Engineer: The target is a hemerythrin-like metal-binding domain protein from Rubidibacter lacunae: MLDSYLLTNTREPNGMSIAPWSDEYCTDHHVIDTQHQTLFELVNRIHDAIIAGESHCSAVRAMLADFEVLAQEHFELEEELMRTYQYPNYEVHFGMHRRLCRKVRSALEKYDRDTDAFSHDVPQVLADWMIHHIRGEDRQTIAFLQSRIKAPATTLKA

The starting design is a 91-residue minibinder: QDFEEFIDDMQEEFEELLRELRRALEEGEGGDEEERYELYRELRRDIYRLLDRFERVMYENGGFDDDEKEMLRQMYNYFWEAFFEFFLLLL

How does it sit?

Analyst: Mainly on its second and third helices. From helix 2, R44 and E55 form salt bridges with target D128 and R135, while Y48 and L51 lie against target H132. From helix 3, W80 and F84 cover target W129, and E81 pairs with target R99. Every structure and binding outcome here is computed, not measured. Each design is compared with the best so far, the template.

Engineer: What happens to affinity when R44L and D52E are introduced?

Analyst: Predicted affinity falls. In helix 2, R44 pairs with target D128 and rests on Q124, whereas D52 has no steady partner. Leucine cannot make that salt bridge, a plausible cost, but this design has no reliable pose to confirm it.

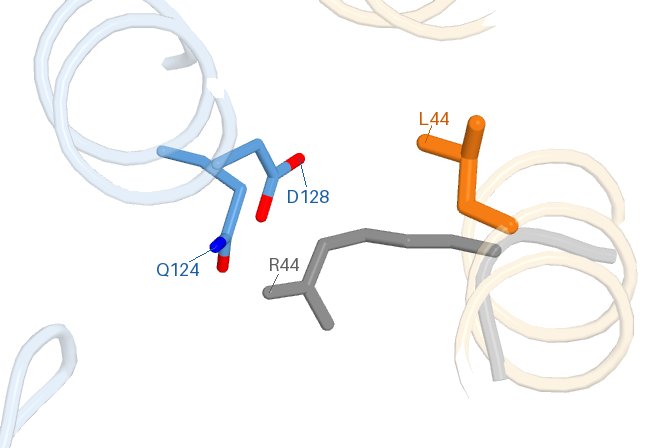
R44L, overlaid on the earlier pose near target Q124 and D128, with the old side chain gray, the new one orange and target residues blue. Only one of the repeated predictions is pictured each time, with dashes for its possible hydrogen bonds; a bond that most other predictions lack is treated as absent in the text.

Engineer: Do L51I and E70Y hurt binding?

Analyst: No, predicted binding is essentially unchanged, and the template stays. Isoleucine, leucine's isomer, leans on target H132 just as leucine does. Position 70, in helix 3, makes no lasting contact with either side chain.

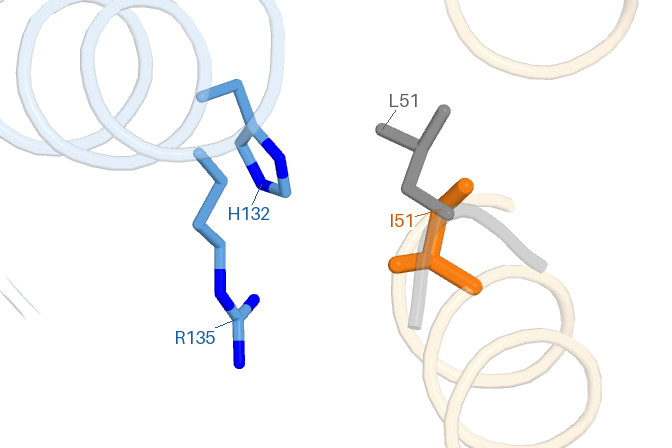
L51I beside target H132 and R135.

Engineer: With Y37F and L51F, what outcome would you anticipate?

Analyst: A predicted improvement, so this becomes the template. In helix 2, F37 keeps the tyrosine's contact with target D121 and adds S119. F51 reaches beyond target H132 to R135 and G136, and binder Y59 now meets target R139. A broad ring may fill this space better than leucine or isoleucine, though neither mutation is tested alone.

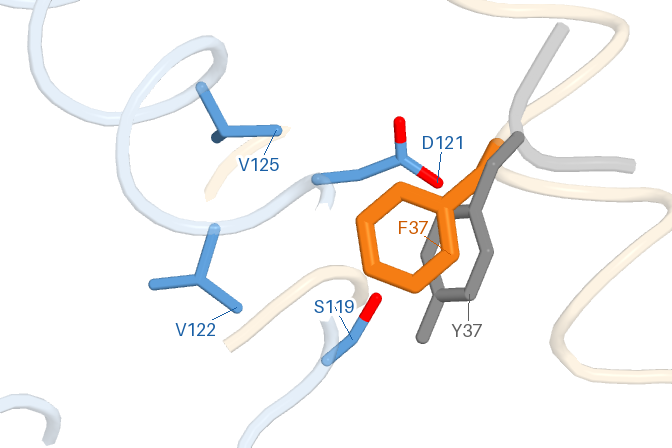
Y37F near target S119, D121, V122 and V125, with the old binder overlaid on the new pose.

Engineer: Is the D66M, F83S version a better binder than the template?

Analyst: No, it is predicted to be poorer, and its placement is uncertain. Neither helix 3 position steadily touches the target in the template, so the contacts don't explain the loss.

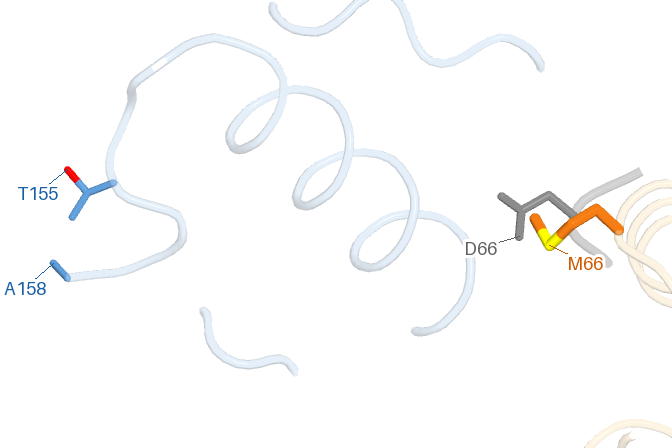
D66M with target T155 and A158.

Engineer: Do D52S and F87K give better affinity?

Analyst: No, far poorer predicted affinity, with no dependable pose. In the current template, D52 pairs with target R135, and F87 in helix 3 covers target V125 and W129. Serine gives up the charge pair, and lysine brings a charge to a hydrophobic patch. Either could contribute.

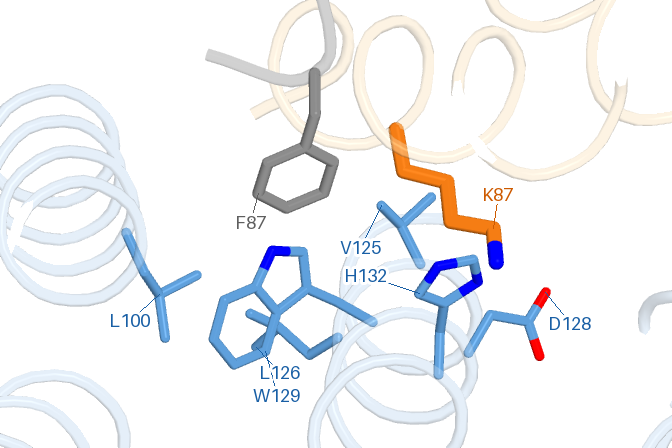
F87K among target L100, V125, L126, D128, W129 and H132.

Engineer: How does affinity respond to Y59F and E85P?

Analyst: It drops in the prediction. The ring at 59 moves from target R139 to Q140. E85 loses its salt bridge to target R99, which proline only grazes. Proline also lacks the backbone NH that a helix uses, so it may disturb helix 3.

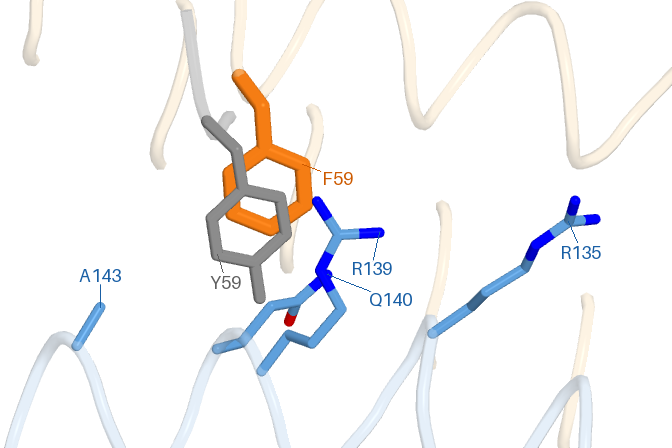
Y59F near target R135, R139, Q140 and A143.

Engineer: Do R73V and L91H harm binding?

Analyst: Yes, they are predicted to. In helix 3, valine keeps the arginine's contact with target Q140. At the binder's tip, L91 nestles against target K103 and L126, but histidine finds no steady partner, and binder W80 loses target W129. The tip may need a more hydrophobic side chain.

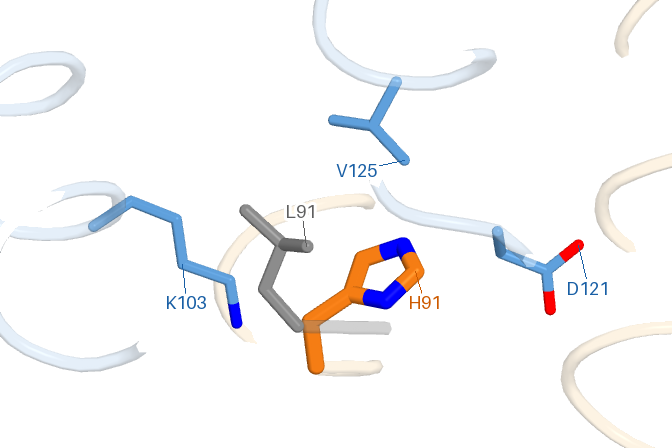
L91H near target K103, D121 and V125, with the old binder overlaid on the new pose.

Engineer: What would you expect from R41A, F87Q, L90D and L91F?

Analyst: A computed decline. Alanine removes helix 2's salt bridge from R41 to target D121. Q87 keeps target V125 but loses W129, and D90 leaves V125, barely reaching K110. F91 does settle against target A107, V122 and V125, with a backbone hydrogen bond to K110. However, the pose shifts and binder F37 and Y40 lose contacts, so the gains at the tip apparently fail to cover the losses.

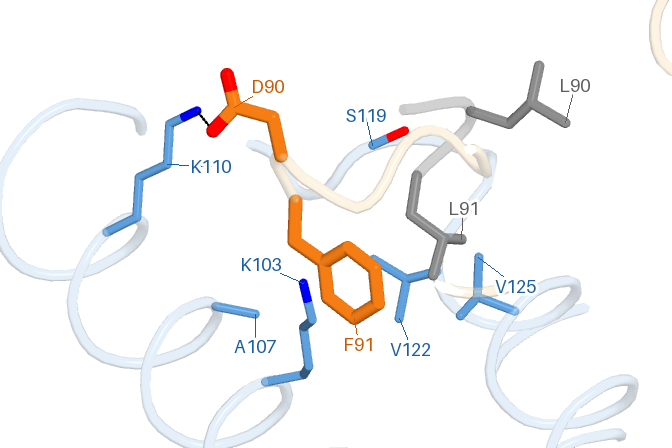
L91F and L90D near target K103, A107, K110, S119, V122 and V125, with the old binder overlaid on the new pose.

Engineer: Is a design with Y40H, E81Q, F84I and L90A the better binder?

Analyst: No, the poorer one by prediction. In helix 2, Y40 touches target V125 and hydrogen-bonds to D128, and histidine does neither. Q81 keeps target M96 but loses V92. I84 retains W129 without the phenylalanine's reach to M96 and R99, and A90 scarcely meets V125. Thinner packing overall is a likely cause.

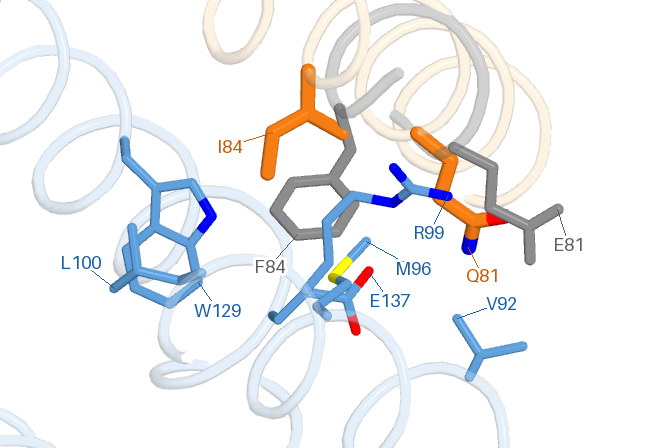
F84I and E81Q near target V92, M96, R99, L100, W129 and E137.

Engineer: Do R41E and F83Y improve affinity over the template?

Analyst: No, predicted affinity is far poorer, and no trustworthy pose emerges. R41 pairs with target D121, so glutamate could turn attraction into repulsion. F83 has no steady target contact, but both designs changing it lose a reliable pose, so it may matter too.

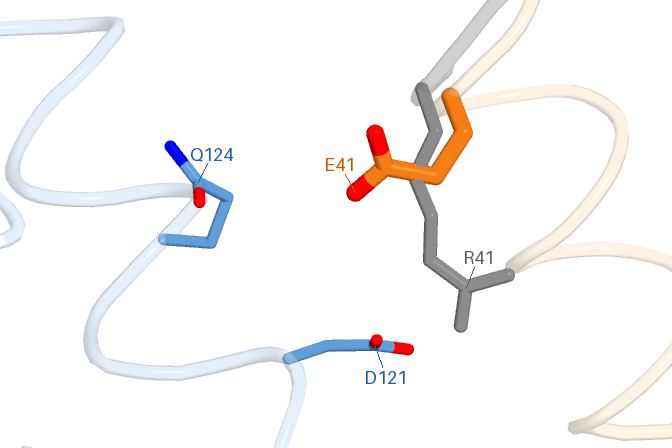
R41E beside target D121 and Q124.

Engineer: What do Y48W and N77V do to affinity?

Analyst: Predicted affinity rises sharply, making this the template. W48 keeps the tyrosine's packing on target D128, I131 and H132 and its hydrogen bond to D128, and adds one to H132. In helix 3, N77 only skims target G136, E137 and Q140, whereas valine sits on V92, a hydrophobic match. The pose shifts: binder E55 gives up target R139 and hydrogen-bonds to H132, and R73 moves from target Q140 to N89. The credit belongs to the pair.

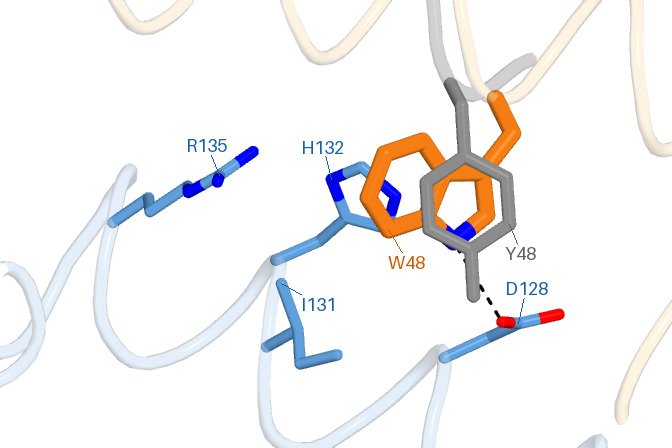
Y48W near target D128, I131, H132 and R135, with the old binder overlaid on the new pose.

Engineer: Do R73N and F84L hurt binding?

Analyst: Yes, modelled binding weakens. R73 now has a salt bridge to target E137 as well as its contact with N89; the shorter asparagine merely brushes Q140. L84 keeps target W129 but trades D128 and H132 for M96 and H133. The binder shifts, and its E55 and Y76 lose their hydrogen bonds to target H132. With the earlier isoleucine, this suggests 84 prefers a ring, though neither mutation is isolated.

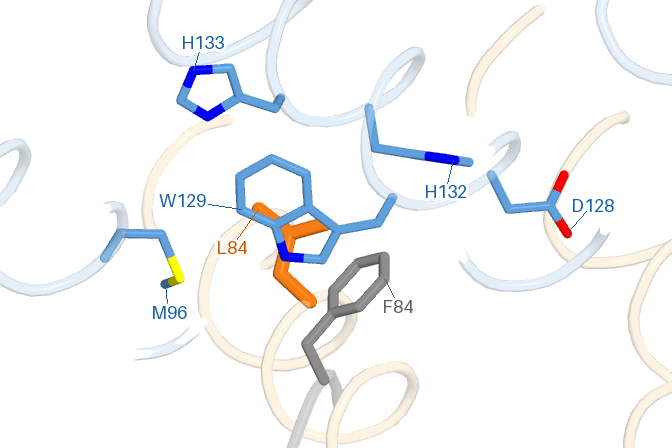
F84L among target M96, D128, W129, H132 and H133.

Engineer: What outcome do you anticipate for E55N and R73F?

Analyst: A predicted decline. N55 still touches target R135, but without the glutamate's salt bridge or its hydrogen bond to H132. F73 rests on target Q140 and has no polar group for E137. Binder V77 also leaves target V92. The lost polar links probably matter.

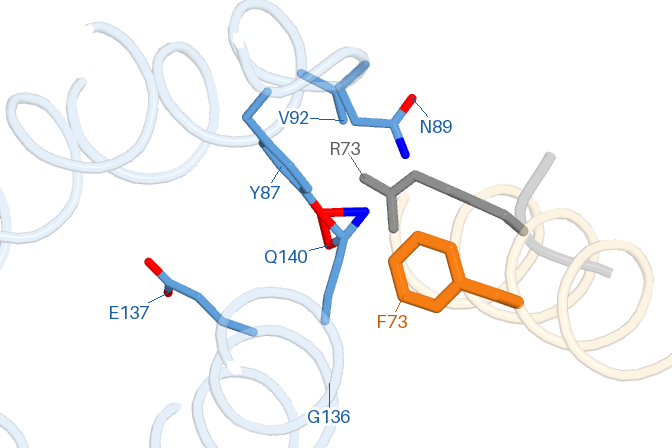
R73F near target Y87, N89, V92, G136, E137 and Q140.

Engineer: Does the Y40F, R41Y version beat the template?

Analyst: No, it is expected to bind more weakly. Y40 only grazes target V125 in this template, R41 pairs with target D121, and neither replacement finds a steady contact. Every design replacing R41 has fared worse, which points to that salt bridge, although other mutations always come along.

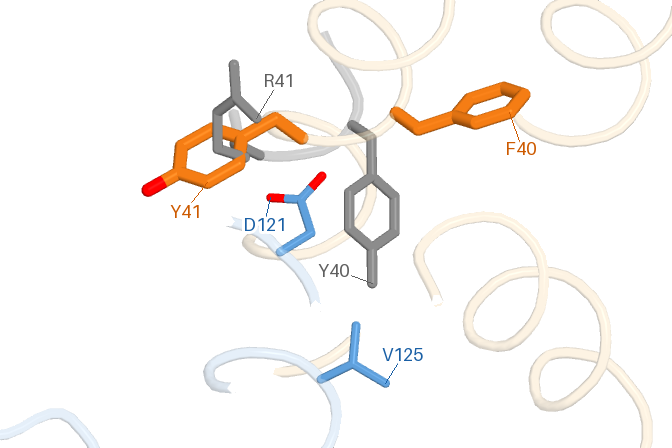
Y40F and R41Y beside target D121 and V125.

Engineer: Do D52Q, E55T, R73I and L88W give better affinity?

Analyst: No, poorer computed affinity. Q52 and T55 both give up salt bridges to target R135, and T55 loses the hydrogen bond to H132. I73 exchanges target N89 and E137 for G136 and Q140. In helix 3, W88 keeps the leucine's contact with target K103 but swaps R99 for V125. The pose moves and binder V77 comes off target V92, so blame is hard to assign.

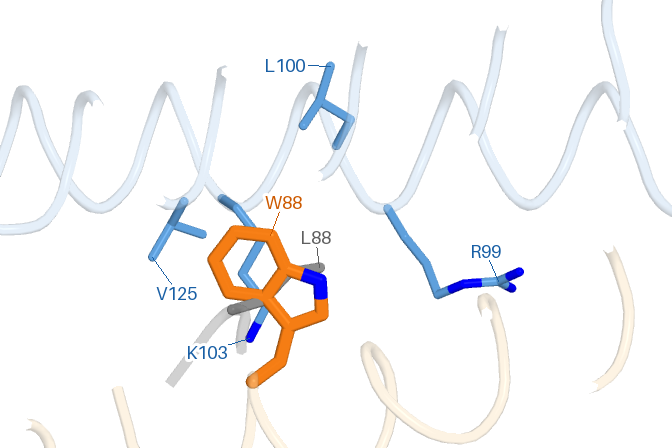
L88W near target R99, L100, K103 and V125.

Engineer: What happens to affinity with D52N, R73Y, W80F and L88F?

Analyst: Predicted affinity rises, and this becomes the template. N52 replaces the salt bridge to target R135 with a hydrogen bond, so charge there seems dispensable. Y73 lies against target N89, E137 and Q140 and hydrogen-bonds to E137, which phenylalanine could not do. F80 keeps target M96 and W129 and adds H132 and H133. F88 extends from target R99 and K103 to L100, V125 and W129. Binder V77 and E81 also gain target M96. Broader packing with polar links preserved may explain it, but no mutation can be singled out.

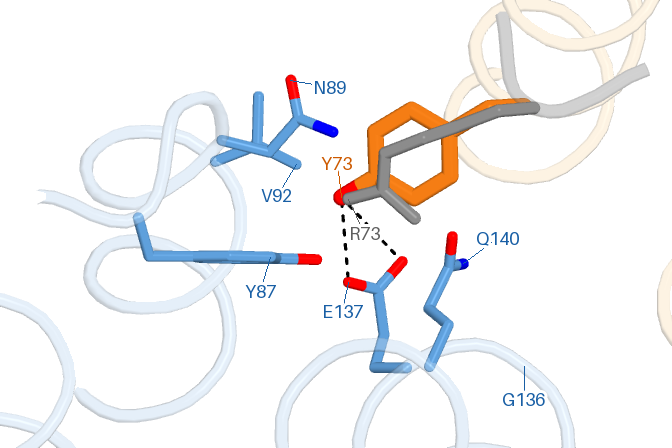
R73Y near target Y87, N89, V92, G136, E137 and Q140.

Engineer: Which design is best overall?

Analyst: That last one, carrying Y37F, Y48W, L51F, D52N, R73Y, N77V, W80F and L88F. It is predicted to bind far better than the start, with a confidently modelled interface: QDFEEFIDDMQEEFEELLRELRRALEEGEGGDEEERFELYRELRRDIWRLFNRFERVMYENGGFDDDEKEMLYQMYVYFFEAFFEFFFLLL

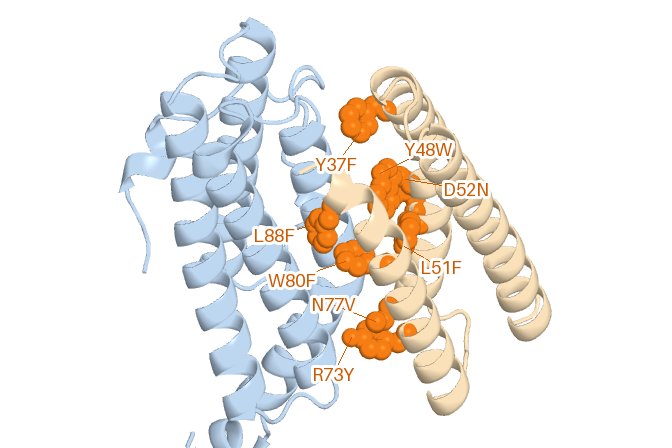
The final complex, with the target pale blue, the binder pale orange and side chains that differ from the start as orange spheres.

Engineer: What does this target want from a binder?

Analyst: The predictions favor a hydrophobic, largely aromatic center. Binder W48 and F51 cover target H132, while F80, F84 and F88 surround target W129. V77 suits target V92 and M96, and leucines at 90 and 91 suit target V125.

Around that, they favor matched polar partners: binder R44 for target D128, E55 for R135 and H132, E81 for R99, a hydrogen-bonding N52 for R135, and tyrosines at 73 and 76 for E137 and the H132 backbone.

They disfavor replacing binder R41, R44 or E55, shrinking F84, putting polar residues at 87, 90 or 91, and introducing proline into helix 3. Bulk alone is no guide, since the preferred design has tryptophan at 48 but phenylalanine at 80 and 88. Because the mutations come in groups, each of these preferences remains an inference.